Mutating a nanobody against an Acinetobacter phage tail assembly protein

A methionine, with its long, flexible, oily side chain, sits on a helix of the Acinetobacter phage tail assembly protein, in a mostly helical site that mixes hydrophobic residues with glutamates. This protein is the target, and the binder is a nanobody.

Target sequence: MTVAELPEYIVECAEGYKISLNKPITIDSASVQVLTMREPTVQDMLVAEMQAKGQSEANQEIAMFANLCSVAPDNIKGATLKDYRRIQEAFKLFTA

Starting nanobody: EVQLVESGGGLVQAGGSLRLSCVASGITRLSSLMAWYRQPPGNERDWVATIFLEYIFYADSVKGRFTVSRDNAKNTLYLQMNSLEPEDTATYYCWDGRRNIWGQGTLVTVSS

Computed backbone of the complex, before any changes:
Amino acid sequence: MTVAELPEYIVECAEGYKISLNKPITIDSASVQVLTMREPTVQDMLVAEMQAKGQSEANQEIAMFANLCSVAPDNIKGATLKDYRRIQEAFKLFTA
Amino acid sequence: EVQLVESGGGLVQAGGSLRLSCVASGITRLSSLMAWYRQPPGNERDWVATIFLEYIFYADSVKGRFTVSRDNAKNTLYLQMNSLEPEDTATYYCWDGRRNIWGQGTLVTVSS
């Protein structure tokens, strides 16, 4: 087991990781400061590929993150670039 | 037409290493979603590893021993297999997730 220090904006939880955003995003008229990313499965990767088939790699990635965080792709697109990188970092924690 | 061709399989002793290649032809670049699977003799096809964009995922049974990489200039996906065990004996298949196509497979036999 590799013990790596988590950034202060990422916390491990039962579902996967909670990501604190530097700037909240709007989801269904609510201001959301924290996203919860669940552990991806192979099925999740297939679904994201199918949802964004023929689209850019950026859109494929956004579809994946949206599914894992149980939000819409447009919600992810509303995040700042700094916060998008936080989401990417959380996803990388599931890779070996 | 698009084809995947695996190579690099063979007979190796336990503890040894092999590198498998999956060359894609008929495309200008590898798909963003690709994977390696294996089928042990007389068993179902098992997932080994997936590459999605820059992210790589491994089955628990191969973590730390196998490494996936890609070379987009050569349209080739690689599987580096180290510390091989007899349980790794299988036909290894490359999969293109975007097109849902498979290669013909390459046999890996790990002897005690």

All structures and binding outcomes here are computed, and none is measured. Residues are numbered sequentially along each chain, with no antibody numbering scheme. Each mutant is made from the running best, initially the starting nanobody, and compared with it.

1. Is the CDR2 pair E54M and F57L harmful or helpful? Harmful, the prediction suggests. The mutations remove a negative charge and an aromatic ring, but neither the starting nanobody nor the mutant can be placed reliably on the target, so contacts cannot explain the result.

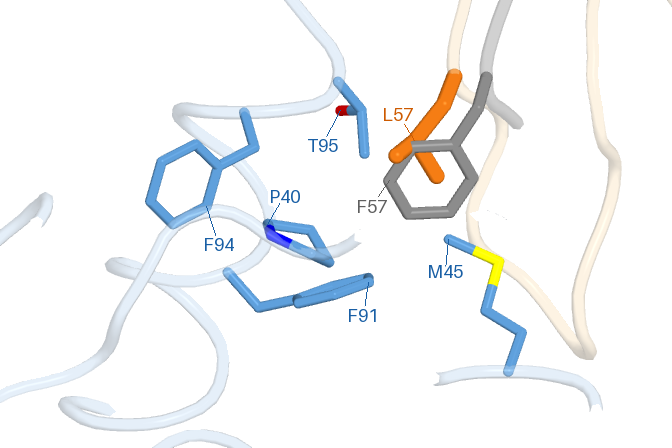
F57L is shown with target Met45, Phe91 and Phe94, the old side chain in gray, the new in orange and target residues in blue. Dashes in these pictures mark polar contacts in a single prediction; some don't hold up in repeat predictions, and the text doesn't count them.

2. How do Y55S in CDR2 and R98Q in CDR3 affect complex formation? It is predicted to be disfavoured. A large aromatic side chain shrinks and a positive charge disappears. With the binding geometry still uncertain, neither mutation can be singled out.

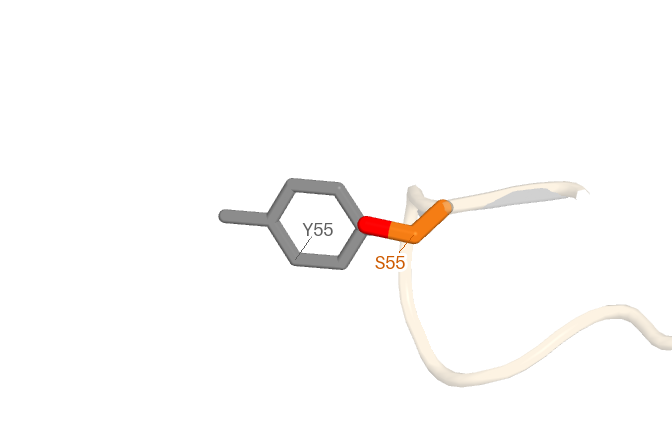
Y55S is shown with the old binder laid onto the new pose and no target residue close enough to draw.

3. Do Y55R and F57E reduce binding to the target? Yes, they reduce predicted binding. Both replace CDR2 aromatics with charged residues, possibly removing useful packing surface, though there is no dependable pose to check this against.

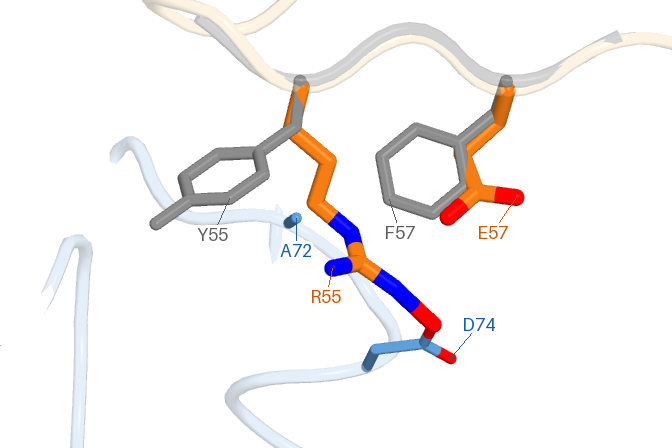
Y55R and F57E are shown near target Ala72 and Asp74, with the old binder laid onto the new pose.

4. Does Y55P harm or help? It appears to harm modelled binding. Proline removes the phenol group and restricts the CDR2 backbone, but the contacts remain uncertain. The starting nanobody stays the running best.

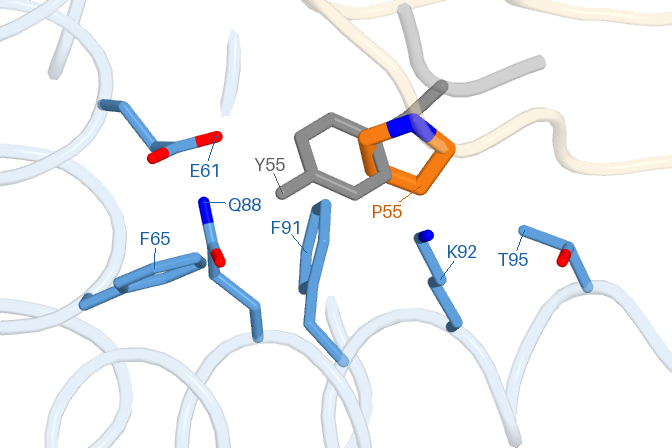
Y55P is shown with target Glu61, Phe91 and Lys92.

5. What do F52W and I56P, both in CDR2, do to complex formation? It is predicted to be strongly favoured, and this mutant becomes the running best. A credible pose now emerges: Trp52 lies against the target's Met45, Gln60, Met64 and Phe91 and hydrogen bonds to Gln60. An indole plausibly suits this patch by offering both a broad hydrophobic face and an NH donor. Pro56 only grazes the target's Thr95 and Ala96. This mutant alone cannot divide the credit.

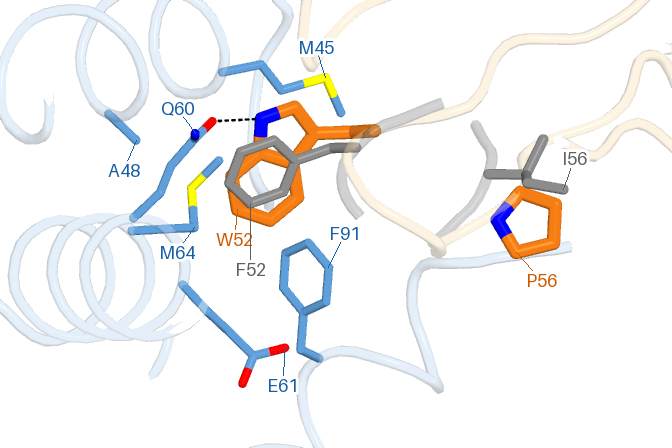
F52W and I56P are shown with target Met45, Gln60, Met64 and Phe91.

6. Does L53R reduce binding? Yes, predicted binding falls sharply. Leu53 in CDR2 rests against the target's Glu57, Gln60 and Glu61, whereas the mutant has no reliable placement. Arginine might seem a natural partner for those glutamates, but leucine's shape may matter more than charge pairing.

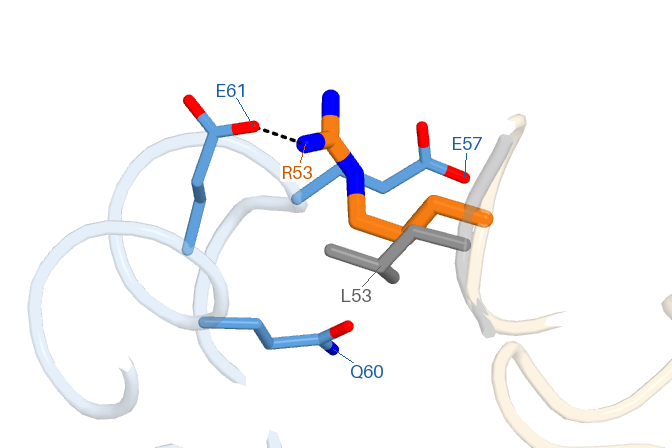
L53R is shown with target Glu57, Gln60 and Glu61.

7. Is W52F harmful or helpful? Harmful, by prediction. Phenylalanine still touches the target's Met45 and Met64 but loses Phe91 and Gln60, including the hydrogen bond. A new backbone hydrogen bond from binder Leu33 to target Glu49 apparently fails to compensate. Because Pro56 stays, this reversal shows that tryptophan itself contributes.

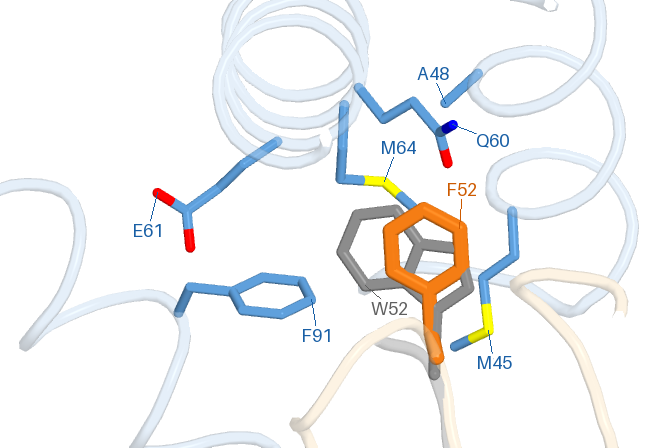
W52F is shown with target Met45, Gln60, Met64 and Phe91.

8. How does complex formation respond to S32G with Y55F? It is predicted to be strongly disfavoured. Ser32 in CDR1 had hydrogen bonded to the target's Gln60 and, through its backbone, Glu49, while Tyr55 had bonded to target Glu61. Both hydroxyls vanish and the pose becomes uncertain, leaving each mutation's share unknown.

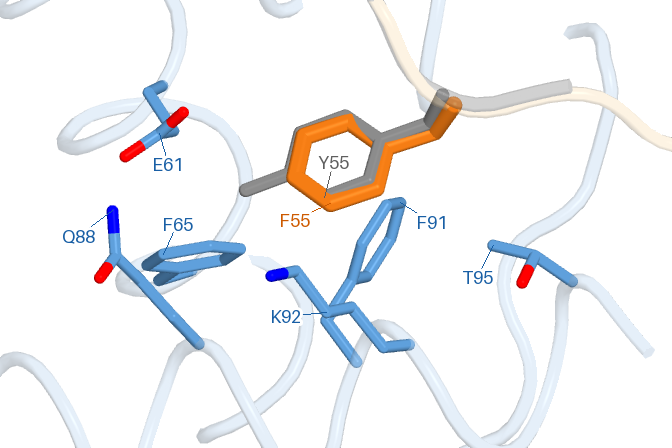
Y55F is shown with target Glu61, Phe91 and Thr95.

9. Does P56T weaken binding? Yes, it is expected to. Where proline made only glancing contact, threonine forms a backbone-to-backbone hydrogen bond with the target's Ala96. However, binder Ser32 loses its hold on target Glu49, and binder Glu54 approaches the like-charged target Glu61. Proline may therefore serve mainly to shape the loop.

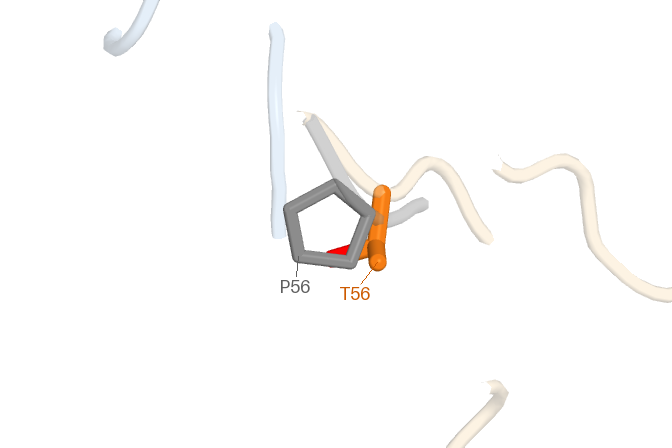
P56T is shown with no target residue close enough to draw.

10. Is L33V in CDR1 harmful or helpful? Helpful, the prediction suggests, and it joins F52W and I56P in the running best. Valine touches the target's Met45 and Leu46, just as leucine did. The gains lie elsewhere: binder Thr50, Trp52 and Trp95 now reach target Met45, Glu61 and Val42, respectively. The shorter side chain probably lets the surfaces settle closer.

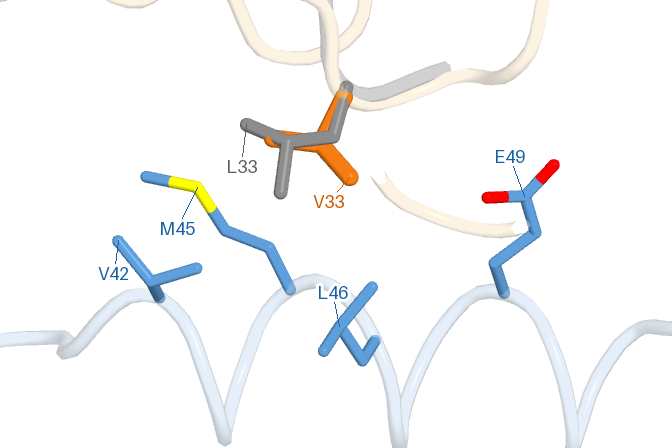
L33V is shown with target Val42, Met45 and Leu46.

11. What does Y55F alone do to complex formation? It is predicted to be disfavoured. The ring keeps its contacts with the target's Glu61, Phe91, Lys92 and Thr95, but the hydrogen bond to Glu61 is gone. This suggests that tyrosine's hydroxyl, a good donor for a carboxylate, adds to what the ring provides.

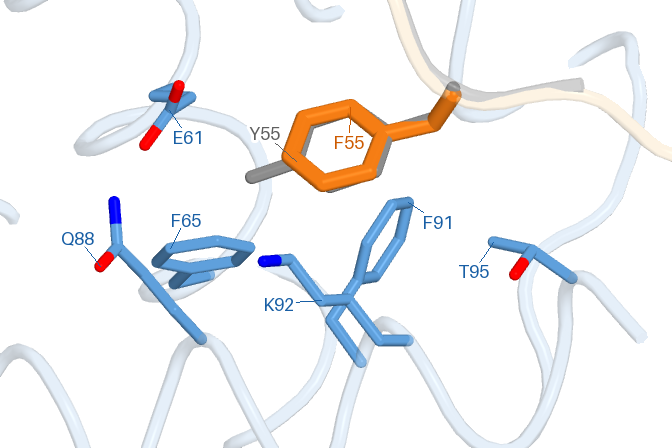
Y55F is shown with target Glu61, Phe91, Lys92 and Thr95.

12. Does S32N reduce binding? Yes, it greatly reduces computed binding. Asparagine preserves serine's contacts with the target's Glu49 and Gln60, yet binder Trp52 loses its own hydrogen bond to Gln60, and binder Arg98 nears the positively charged target Lys53. Binder Pro56 and Phe57 gain some packing, apparently too little. The larger residue may disturb how Gln60 is shared.

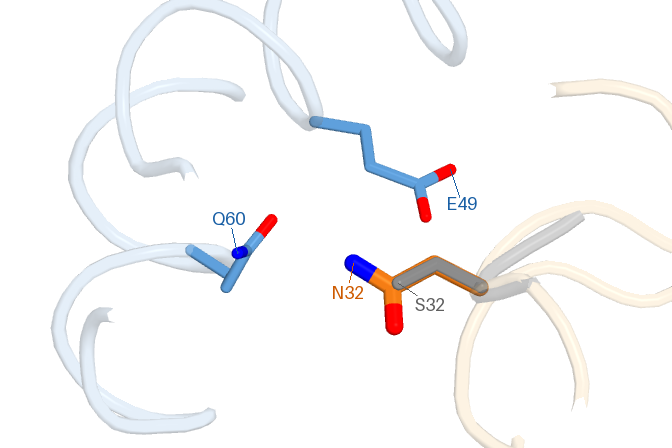
S32N is shown with target Glu49 and Gln60.

13. Does F57Y harm or help? It appears to harm predicted binding. Phe57 in CDR2 nestles among the target's Met45, Phe91, Phe94 and Thr95, and tyrosine trades the Phe91 contact for target Pro40. The added hydroxyl may displace the ring within this largely nonpolar patch.

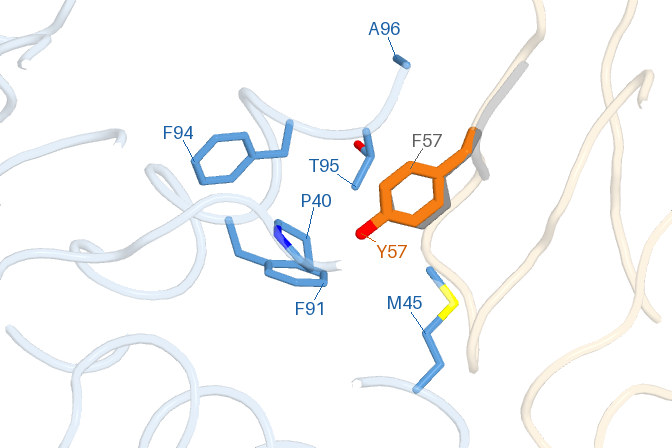
F57Y is shown with target Pro40, Met45, Phe91 and Phe94.

14. How do S32H and W52I affect complex formation? It is predicted to be heavily disfavoured, and no trustworthy pose remains. Both original residues hydrogen bonded to the target's Gln60. Histidine is bulkier than serine, and isoleucine lacks tryptophan's flat face and donor, so either could be responsible.

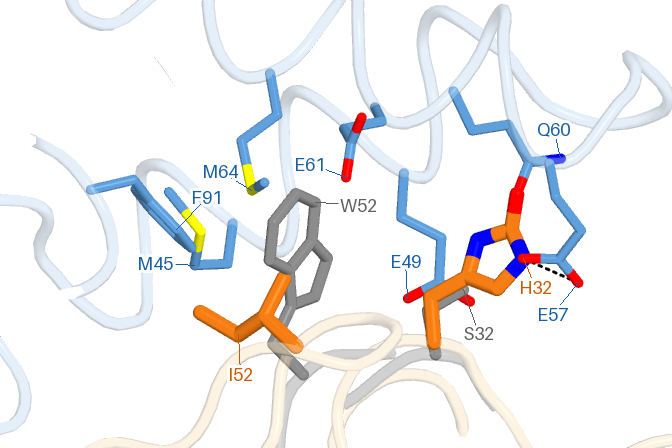
W52I and S32H are shown with target Met45, Glu49 and Gln60.

15. Do S32N and V33L reduce binding? Yes, modelled binding drops steeply. Leu33 retains valine's contacts with the target's Met45 and Leu46, while Asn32 keeps target Gln60 but lets go of Glu49. As with S32N alone, binder Trp52 loses its hydrogen bond and binder Arg98 approaches target Lys53, so asparagine could account for much of the drop.

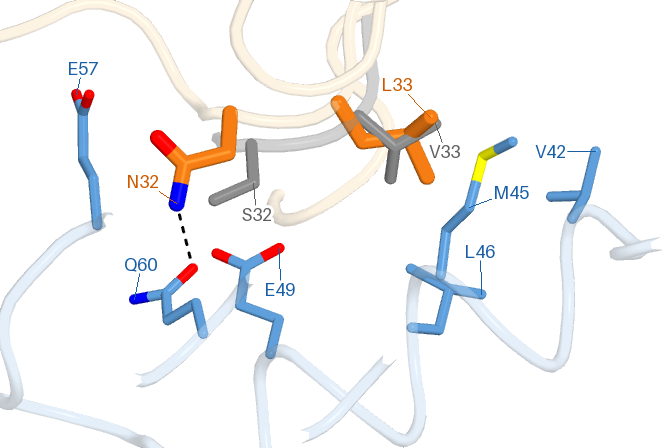
V33L and S32N are shown with target Met45, Leu46, Glu49 and Gln60.

16. Is S31K with T50L harmful or helpful? Harmful, by prediction. Position 31 in CDR1 stays peripheral, brushing the target's Glu57 instead of Glu49. Leu50 in CDR2 keeps threonine's contact with target Met45 and adds Val42, but binder Ser32 loses its hydrogen bonds to target Glu49 and Gln60. That loss may outweigh the packing, though neither mutation is isolated.

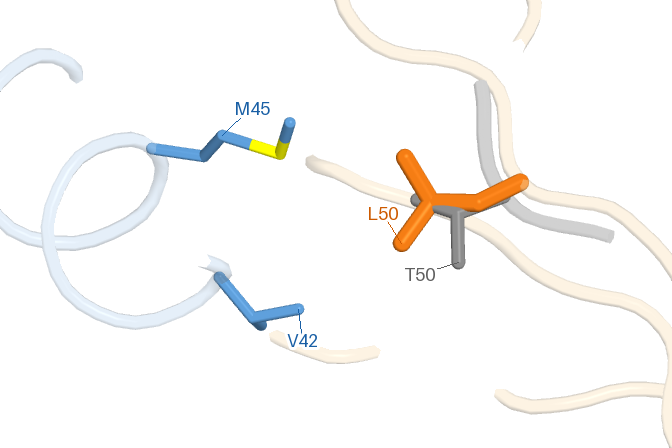
T50L is shown with target Val42 and Met45.

17. What does V33I do to complex formation? It is predicted to be disfavoured. Isoleucine keeps the target's Met45 but exchanges Leu46 for Val42. Since leucine also does less well than valine, even one extra carbon seems to spoil the fit.

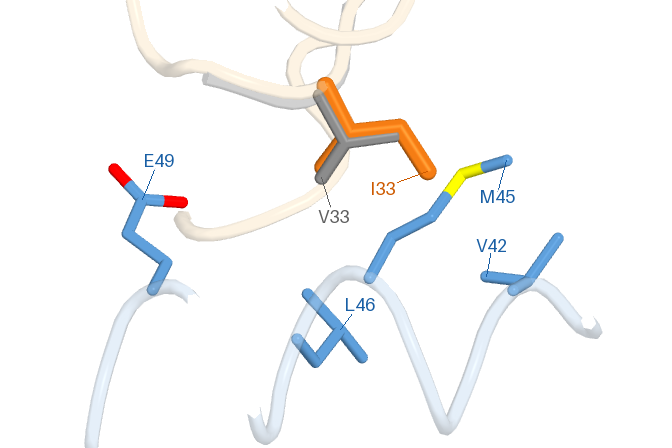
V33I is shown with target Val42, Met45 and Leu46.

18. Does S32Y reduce binding? Yes, the predicted reduction is large. Tyrosine keeps the backbone hydrogen bond to the target's Glu49 and spreads across Glu49, Glu57 and Gln60. However, neither it nor binder Trp52 now hydrogen bonds to Gln60. Extra contact seems a poor substitute for that polar arrangement.

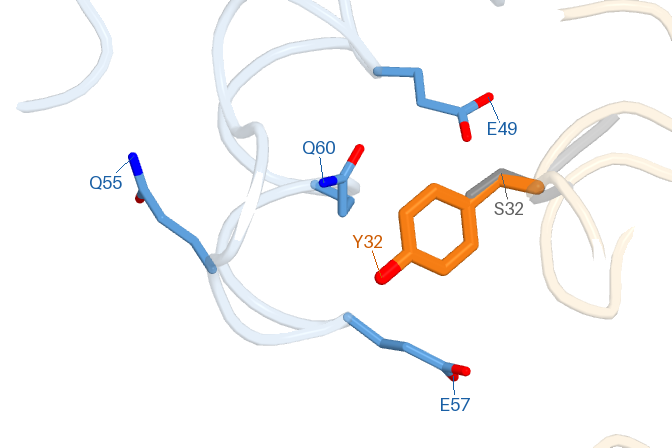
S32Y is shown with target Glu49, Glu57 and Gln60.

19. Are V33W and F57W harmful or helpful? Very harmful, the prediction suggests. Trp33 adds the target's Val42 to valine's contacts, and Trp57 trades packing against target Phe94 for a hydrogen bond to its backbone. Meanwhile binder Ser32 parts from target Glu49, and binder Thr50 from target Met45. The combined bulk may wedge the surfaces apart.

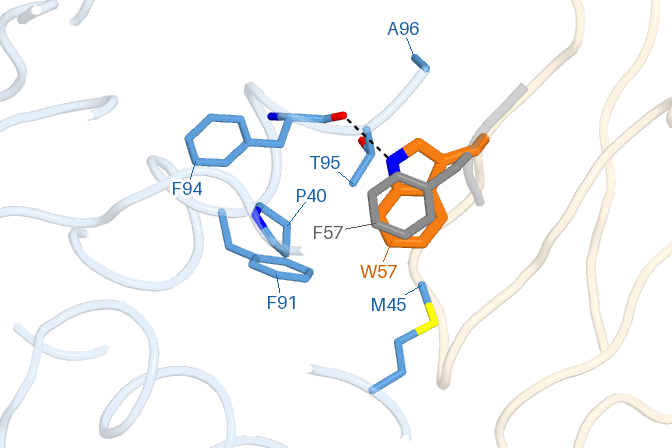
F57W is shown with target Met45, Phe91, Phe94 and Thr95.

The best design overall is mutant 10, carrying L33V, F52W and I56P. It is predicted to bind far better than the starting nanobody, with moderate confidence in the modelled interface.

Final nanobody: EVQLVESGGGLVQAGGSLRLSCVASGITRLSSVMAWYRQPPGNERDWVATIWLEYPFYADSVKGRFTVSRDNAKNTLYLQMNSLEPEDTATYYCWDGRRNIWGQGTLVTVSS

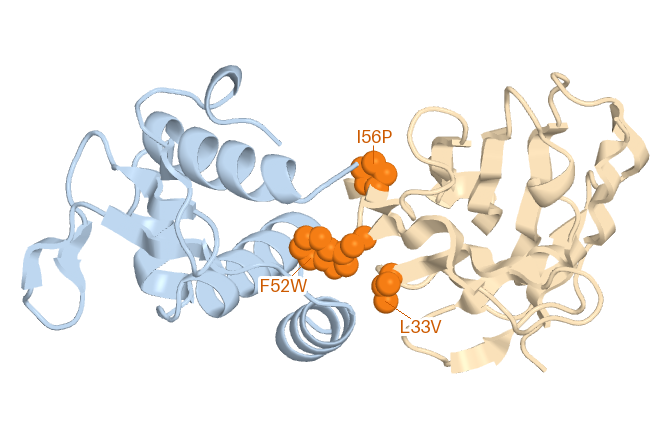
The whole final complex is shown with the target pale blue, the binder pale orange and the L33V, F52W and I56P side chains as orange spheres.

Against this target, the predictions favour an aromatic CDR2: tryptophan at 52 to cover the target's Met45, Met64 and Phe91 and bond to Gln60, tyrosine at 55 to bond to target Glu61, and phenylalanine at 57 against target Met45, Phe91 and Phe94. In the same loop they prefer leucine to arginine at 53 and proline to threonine at 56. In CDR1 they favour small side chains, with serine at 32 linking target Glu49 and Gln60, and valine at 33 against target Met45 and Leu46. Binder Arg98 adds a salt bridge to target Glu49, though it is never mutated alone. The predictions argue against enlarging binder positions 32, 33 or 57, removing the hydrogen bond donors at 52 and 55, and gaining packing at the cost of the hydrogen bonds to the target's Gln60.